# Minibinder variants against Idiomarina ParE

The target was the plasmid stabilization system protein ParE from Idiomarina, a member of a family of toxins from bacterial toxin–antitoxin pairs.

Target sequence: MNYDVNFTELSYKTLAALTRYMESLLGQDEAIRLGHQLLDFAINKLGDNPLQFPISHELETLGITDYRVVLVDNYKILFRLGEDKTSYVMAFLRQKQNTQELLYQIMIG

The site was a mostly helical face with a nonpolar middle and charged edges. The starting design, a helical minibinder of 74 residues, met it mainly through helix 2.

Starting binder sequence: MSAYERALESLKARIKDPKERRKYAKIIRHFLEAYLEFGDDDDPAAREQAKEAREVLELIKEEEKKLEKLLAEQ

Predicted starting complex, target first:
Amino acid sequence: MNYDVNFTELSYKTLAALTRYMESLLGQDEAIRLGHQLLDFAINKLGDNPLQFPISHELETLGITDYRVVLVDNYKILFRLGEDKTSYVMAFLRQKQNTQELLYQIMIG
Amino acid sequence: MSAYERALESLKARIKDPKERRKYAKIIRHFLEAYLEFGDDDDPAAREQAKEAREVLELIKEEEKKLEKLLAEQ
């Protein structure tokens, strides 16, 4: 059964910020490729079998249990499953980024 | 051809369903719009990359328009 994949405004903003950050580490071409690869990965994997990815432990400790996380290399993709069989991609982060703090900063800014 | 343009053409070649191609084009457009918003115009390399992203953004907008017409066609 296939799921639809929907990218939130926050997910686009966090991916853009991630891509800009990684330019200094990887060079511009590789950082842009990374951004594209993360989008493609999310579309394919979360459209196919999003249930294979676990609930976010980081958010679960706050009582938030409808968010799941994908770990890809040094990155994480935060998403949730909607009742409409849609995977809602909420954010792209480096694995070491604090998920709560970054989401708060981007949502306020 | 930039890395952006190559990736776009590869996706178009892999995705034959115009409904799915429109969905992909919209996703890439939103990413590029966000990427351009976060740009640092003082860095010459960043300005050059932004030029390519703006060019690809226009190509994607045109692809979206073509696909919207195709999907609305009776």

In the middle, binder I27 and F31 covered target F7, Y12, L15, T19, G35, L39 and I43. At one edge, binder Y35 hydrogen-bonded to target R20 and E23; at the other, binder R14 formed a salt bridge with target D40.

All structures and binding effects described here were computed rather than measured. Each design was made from, and compared with, the best one so far, called the reference. Edits always name binder residues.

## 1. I27->M/F31->Y

Computed against the starting reference, I27->M/F31->Y was strongly negative for binding. Both original side chains had rested on the target's nonpolar middle, and the variant could not be placed reliably. A flexible methionine or a buried tyrosine hydroxyl may have suited that surface poorly, but the two effects were not separated.

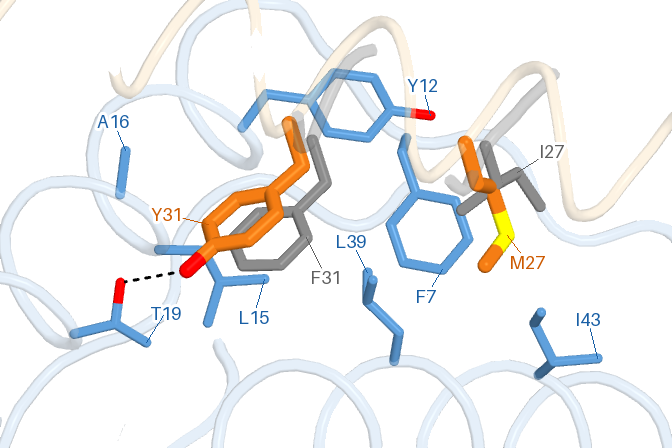
I27->M/F31->Y near target F7, Y12, L15 and L39, with old side chains in gray, new ones in orange and target residues in blue. Dashes in these pictures mark polar contacts in a single prediction; only those that persist from model to model count as bonds in the text.

## 2. Y24->S/Y35->F

With Y24->S/Y35->F, the binder's affinity was predicted to fall sharply. Serine removed the ring that had leaned on target I43, while phenylalanine removed the hydroxyl from a residue that had hydrogen-bonded to target R20 and E23. Either loss could have mattered, and no dependable model of the complex emerged to distinguish them.

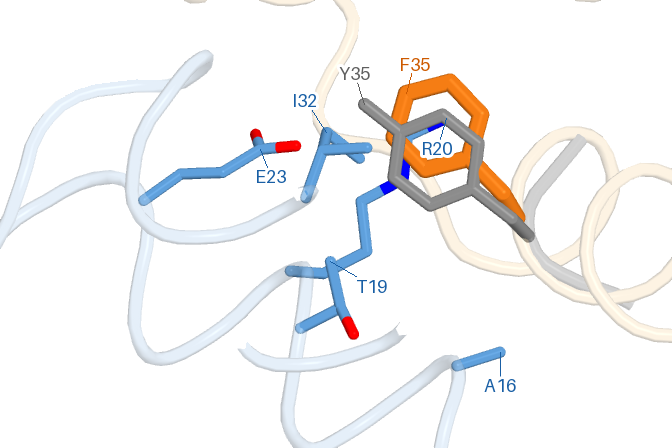
Y35->F laid onto the reference pose, with target T19, R20, E23 and I32.

## 3. Y35->E

For Y35->E alone, modelled binding worsened greatly. The tyrosine had lain against target T19, R20, E23 and I32, whereas the variant's position on the target was uncertain. Glutamate might have paired with target R20, but it would also have brought negative charge near target E23, so repulsion was a possible cause.

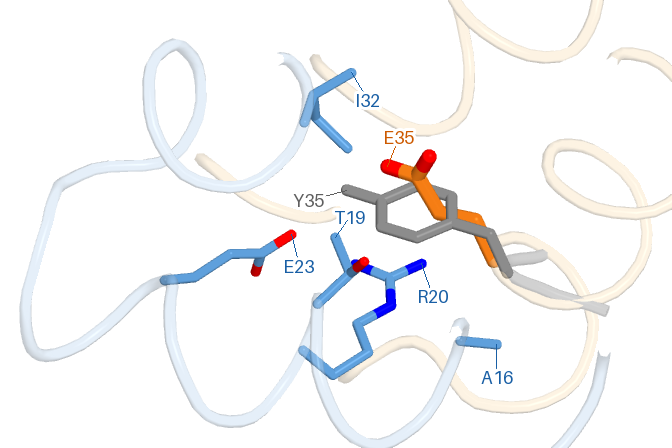
Y35->E superimposed on the reference pose, beside target T19, R20, E23 and I32.

## 4. F31->L/Y35->F

The predicted consequence of F31->L/Y35->F was much weaker binding. Leucine offered less surface than the ring that had covered target L15, T19, G35 and L39, and binder position 35 again lost its hydroxyl. No convincing bound arrangement was found. Y35->F was shared with design 2 but never tried alone, so its part stayed unresolved. The starting design remained the reference.

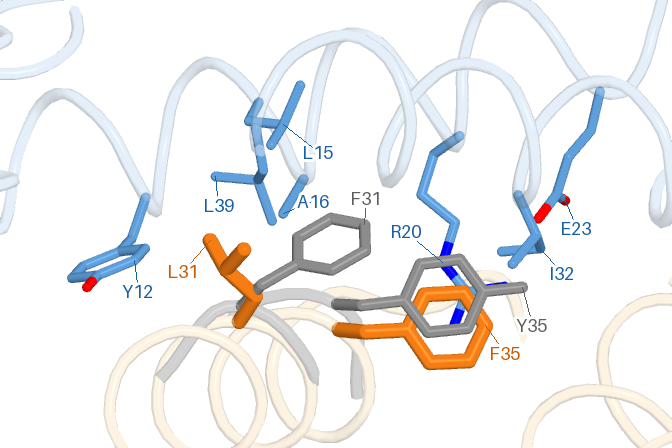
F31->L/Y35->F laid onto the reference pose, with target L15, R20, E23 and L39.

## 5. Y24->R/F38->M

Relative to the reference, Y24->R/F38->M was computed to be positive for binding, and both edits were carried forward. Early in helix 2, binder Y24 had only touched target I43. Arginine kept that contact and added a salt bridge to target D40 and a hydrogen bond to target N44.

Binder M38 covered target K13, A16 and A17 as phenylalanine had, and binder Y35 gained a hydrogen bond to target Q28. Arginine's nonpolar stem and charged tip offered a plausible explanation, although the gain belonged to the pair.

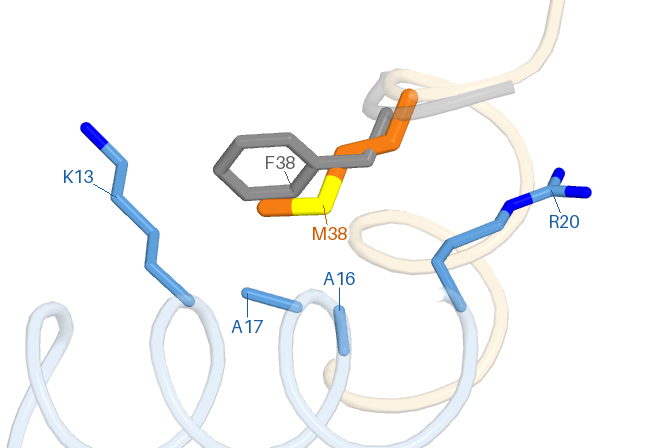
F38->M beside target K13, A16, A17 and R20.

## 6. R14->Y/L36->Y

A binder carrying R14->Y/L36->Y was expected to lose affinity, and the reference stood. On binder helix 1, R14 had formed a salt bridge with target D40, while tyrosine found no lasting partner. Binder position 36 only grazed target R20 with either side chain, which made the lost charge pair the likelier cause.

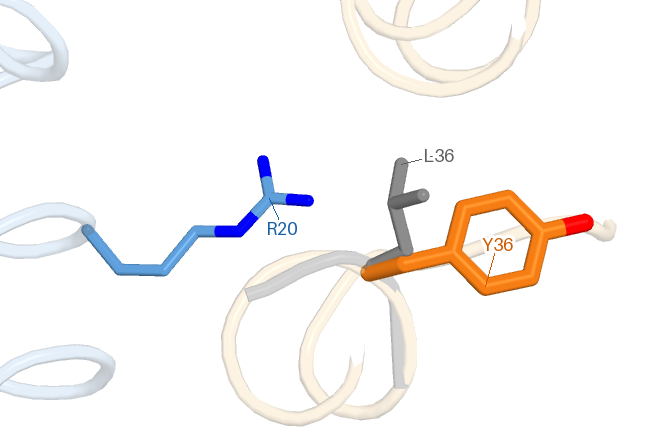
L36->Y shown with target R20.

## 7. I28->Y

In the case of I28->Y, predicted binding improved greatly, and this design became the reference. The isoleucine on helix 2 had scarcely reached target H36. Tyrosine lay against target H36, L39 and D40 and hydrogen-bonded to D40, suggesting that its longer side chain filled unused space.

Helix 1 also engaged further: binder A3 met target I32, binder Y4 met target H36, and binder R6 paired with target D29. An unfavorable approach of binder E52 to that aspartate disappeared, as did binder Y35's contact with target I32 and a backbone hydrogen bond between binder Q49 and target Q28.

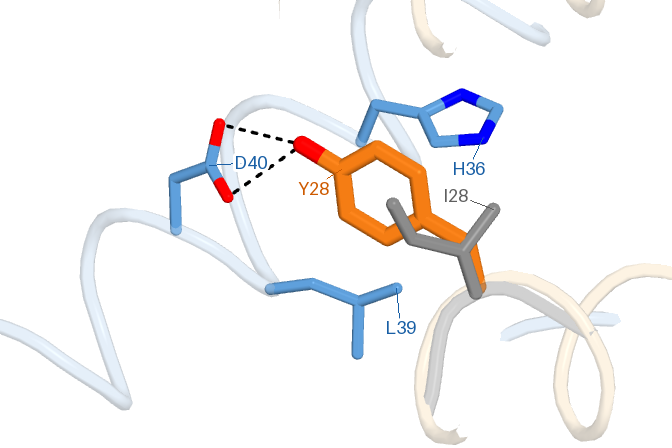
I28->Y alongside target H36, L39 and D40.

## 8. R24->P/A34->Q

The modelled result of R24->P/A34->Q was severely weakened binding. Proline gave up the arginine's contacts with target D40, I43 and N44 and, lacking a backbone NH, may have strained helix 2. Glutamine kept the alanine's contact with target Y12 and also reached K13, while binder K23 gained hydrogen bonds to target N6 and the V5 backbone. Those additions evidently did not compensate.

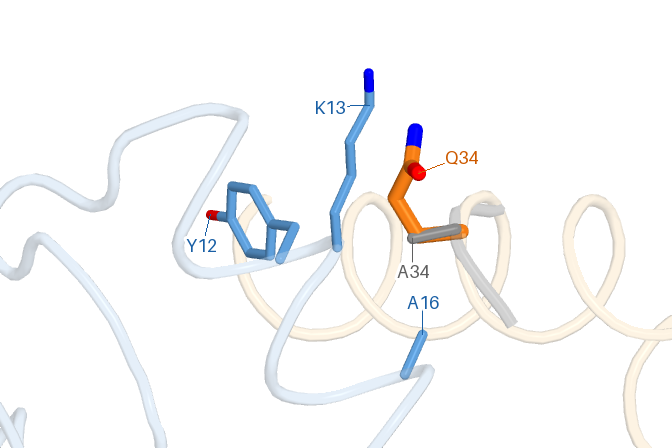
A34->Q next to target Y12, K13 and A16.

## 9. Y28->M

Computed against the reference, Y28->M was flat for binding, and tyrosine was kept. Methionine touched only target H36, losing L39 and the hydrogen bond to D40. Binder Y35 regained target I32, while binder F31 lost target A16. The hydrogen bond therefore seemed dispensable; what tyrosine and methionine shared, unlike isoleucine, was firm contact with target H36.

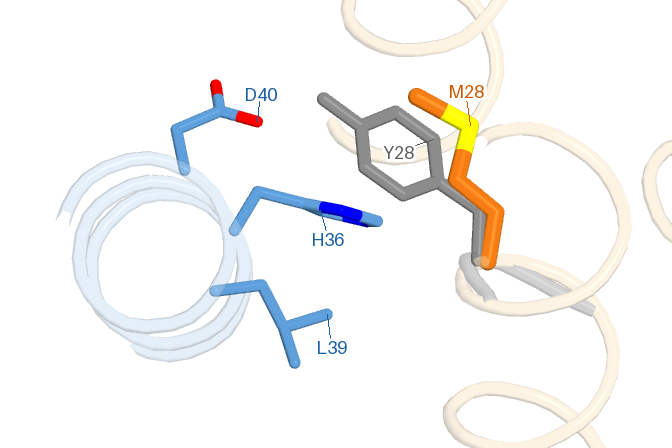
Y28->M with target H36, L39 and D40.

## 10. R24->M/A34->G

With R24->M/A34->G, affinity was predicted to fall. Methionine still touched target I43 but could not reproduce the arginine's polar bonds to D40 and N44. Glycine lost the alanine's contact with target Y12 and may have loosened the helix. Binder helix 1 traded a contact with target H36 for others at Q28, D29 and R33. Either edit could have contributed to the decline.

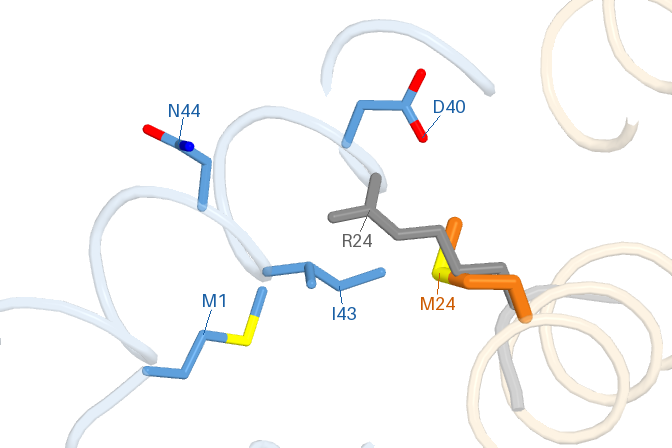
R24->M near target D40, I43 and N44.

## 11. R24->H/Q49->Y

For R24->H/Q49->Y, modelled binding held, and the reference was unchanged. Histidine retained only the contact with target I43, and tyrosine on helix 3 rested on target Q28 as glutamine had. A backbone hydrogen bond to target R20 passed from binder Y35 to G39. The contacts did not explain why losing the arginine's polar bonds was tolerated here.

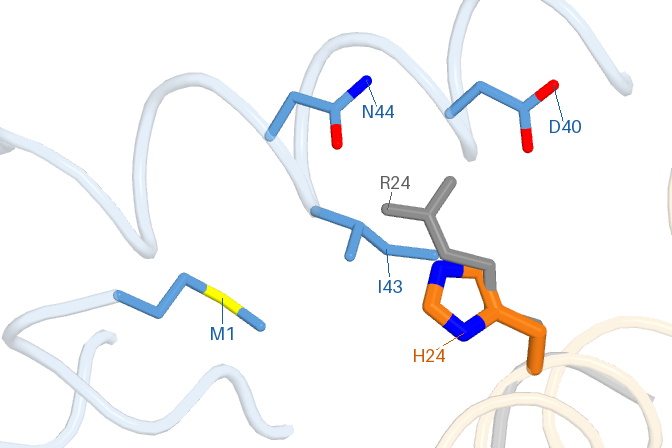
R24->H beside target D40, I43 and N44.

## 12. L36->E/M38->W

The computed consequence of L36->E/M38->W was far weaker binding. Binder M38 had stretched across target K13, A16, A17 and R20, but tryptophan reached only A17 and R20. The binder shifted, and its helix 1 lost contacts with target D29, I32 and H36. Since binder position 36 stayed peripheral, a poor fit of the bulky indole over the target's alanines seemed likely, though the added charge could not be excluded.

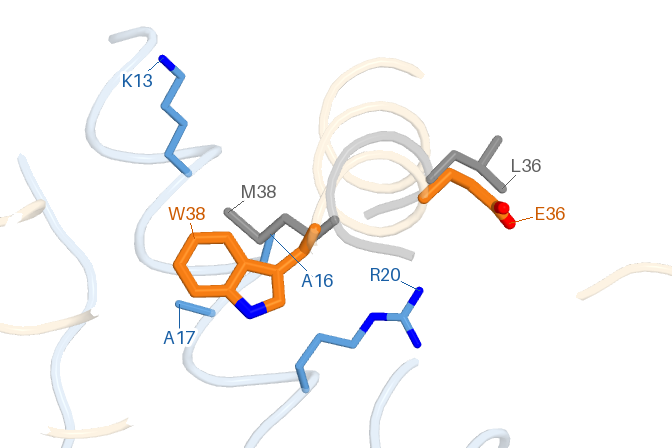
L36->E/M38->W with target K13, A16, A17 and R20.

## 13. R24->L

Set against the reference, R24->L was computed to be negative for binding. Leucine merely brushed target D40 and I43 and made no bond to N44. This single edit supported a real contribution from the arginine, probably through reach and polarity that a shorter, branched hydrocarbon could not supply.

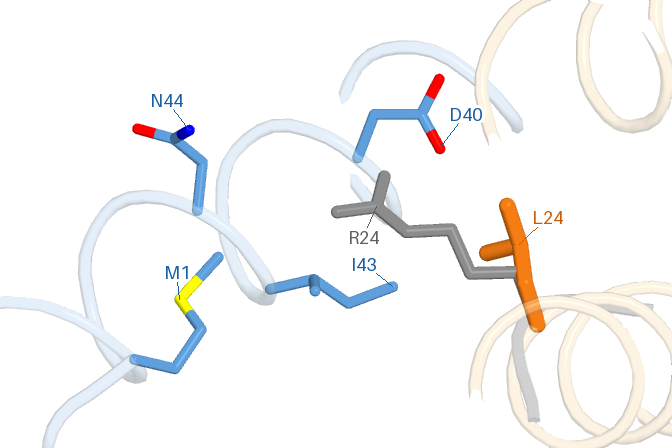
R24->L alongside target D40, I43 and N44.

## 14. R24->P

With R24->P alone, affinity was expected to drop. The arginine's interactions shrank to a glancing touch on target I43, and binder Y4 lost target H36, although binder K23 again bonded to target V5 and N6. The decline was smaller than in design 8, suggesting that A34->Q had done additional harm there despite its extra contact.

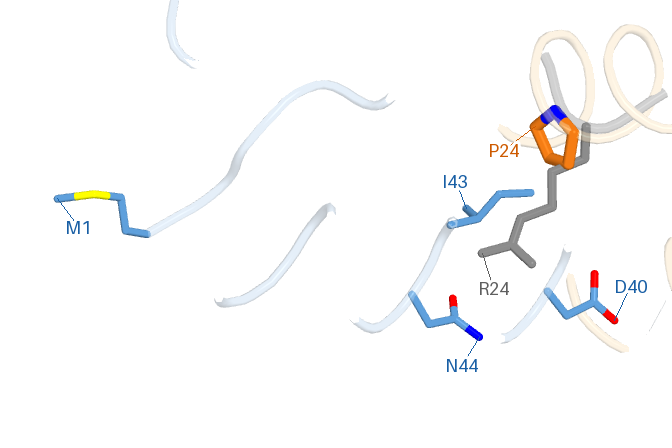
R24->P shown with target D40, I43 and N44.

## 15. Y35->S

In the case of Y35->S, predicted binding improved, and the edit entered the reference. Tyrosine had touched target T19 and hydrogen-bonded to R20, E23 and Q28, whereas serine only skimmed target A16 and R20. Binder Q49 gained a hydrogen bond to target E23, but binder R24 lost its salt bridge and binder M38 lost target K13.

The contacts did not readily explain the gain. A small, neutral side chain may have relieved crowding at this polar edge and given Q49 room.

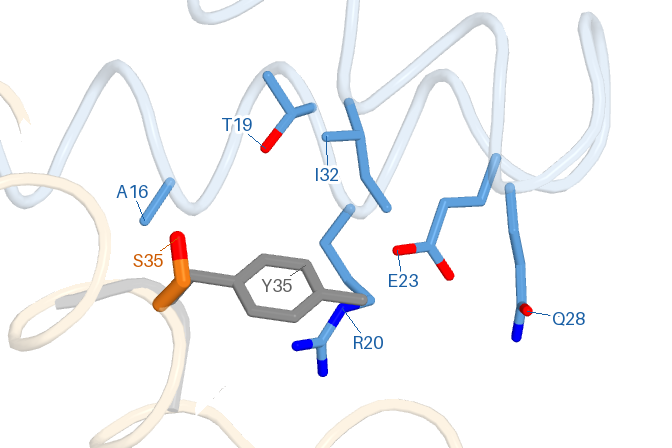
Y35->S near target A16, R20, E23 and Q28.

## 16. I27->V

The modelled consequence of I27->V was preserved binding, and isoleucine stayed. Valine met the same target residues, F7, Y12, L39 and I43, and binder R24 recovered its salt bridge to target D40. This patch apparently accepted a branched nonpolar side chain one carbon smaller.

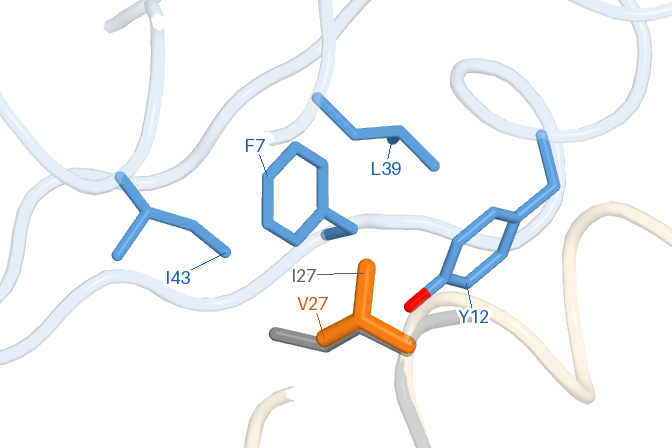
I27->V among target F7, Y12, L39 and I43.

## 17. F31->S

Computed against the reference, F31->S was about neutral for binding and was not adopted. The ring had spanned target L15, A16, T19, G35, H36 and L39, while serine touched only target Y12. The salt bridge from binder R24 to target D40 returned, but that hardly explained why so much packing could go at no evident cost.

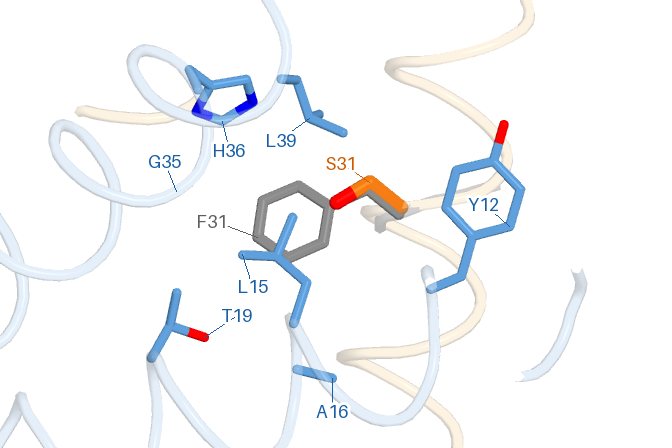
F31->S with target Y12, L15, T19, H36 and L39.

## The final design and the target's preferences

Design 15 was the best overall, with predicted binding far better than the start. It carried Y24->R/I28->Y/Y35->S/F38->M.

Final binder sequence: MSAYERALESLKARIKDPKERRKRAKIYRHFLEASLEMGDDDDPAAREQAKEAREVLELIKEEEKKLEKLLAEQ

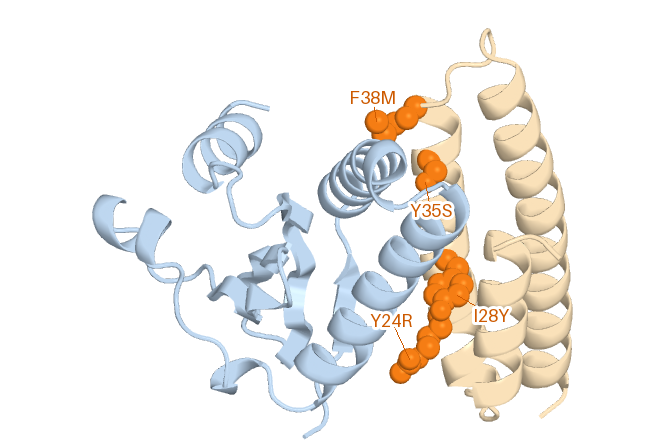
The whole final complex, with the target in pale blue, the binder in pale orange and side chains that differ from the start as orange spheres.

The predictions favored a helix laid along the target's nonpolar middle, supported by helix 1, where binder R6 and R14 paired with target D29 and D40. The clearest gain came from a side chain at binder position 28 long enough to lie on target H36, either tyrosine or methionine. Isoleucine or valine served at position 27, over target F7, Y12, L39 and I43. Binder F31 made broad contact, yet serine matched it in the final background.

At the edges, the predictions favored arginine at binder position 24, facing target D40, I43 and N44; histidine was tolerated alongside Q49->Y. Small, neutral serine was preferred at position 35, with binder Q49 reaching target E23 and Q28. Alanine at 34 and flexible methionine at 38 were retained, though neither was tested in isolation.

The predictions argued against leucine or proline at binder position 24 and glutamate at 35. Less certainly, because the evidence came from paired edits, they also disfavored losing R14, glycine or glutamine at 34, phenylalanine at 35, tryptophan at 38, and the combination I27->M/F31->Y.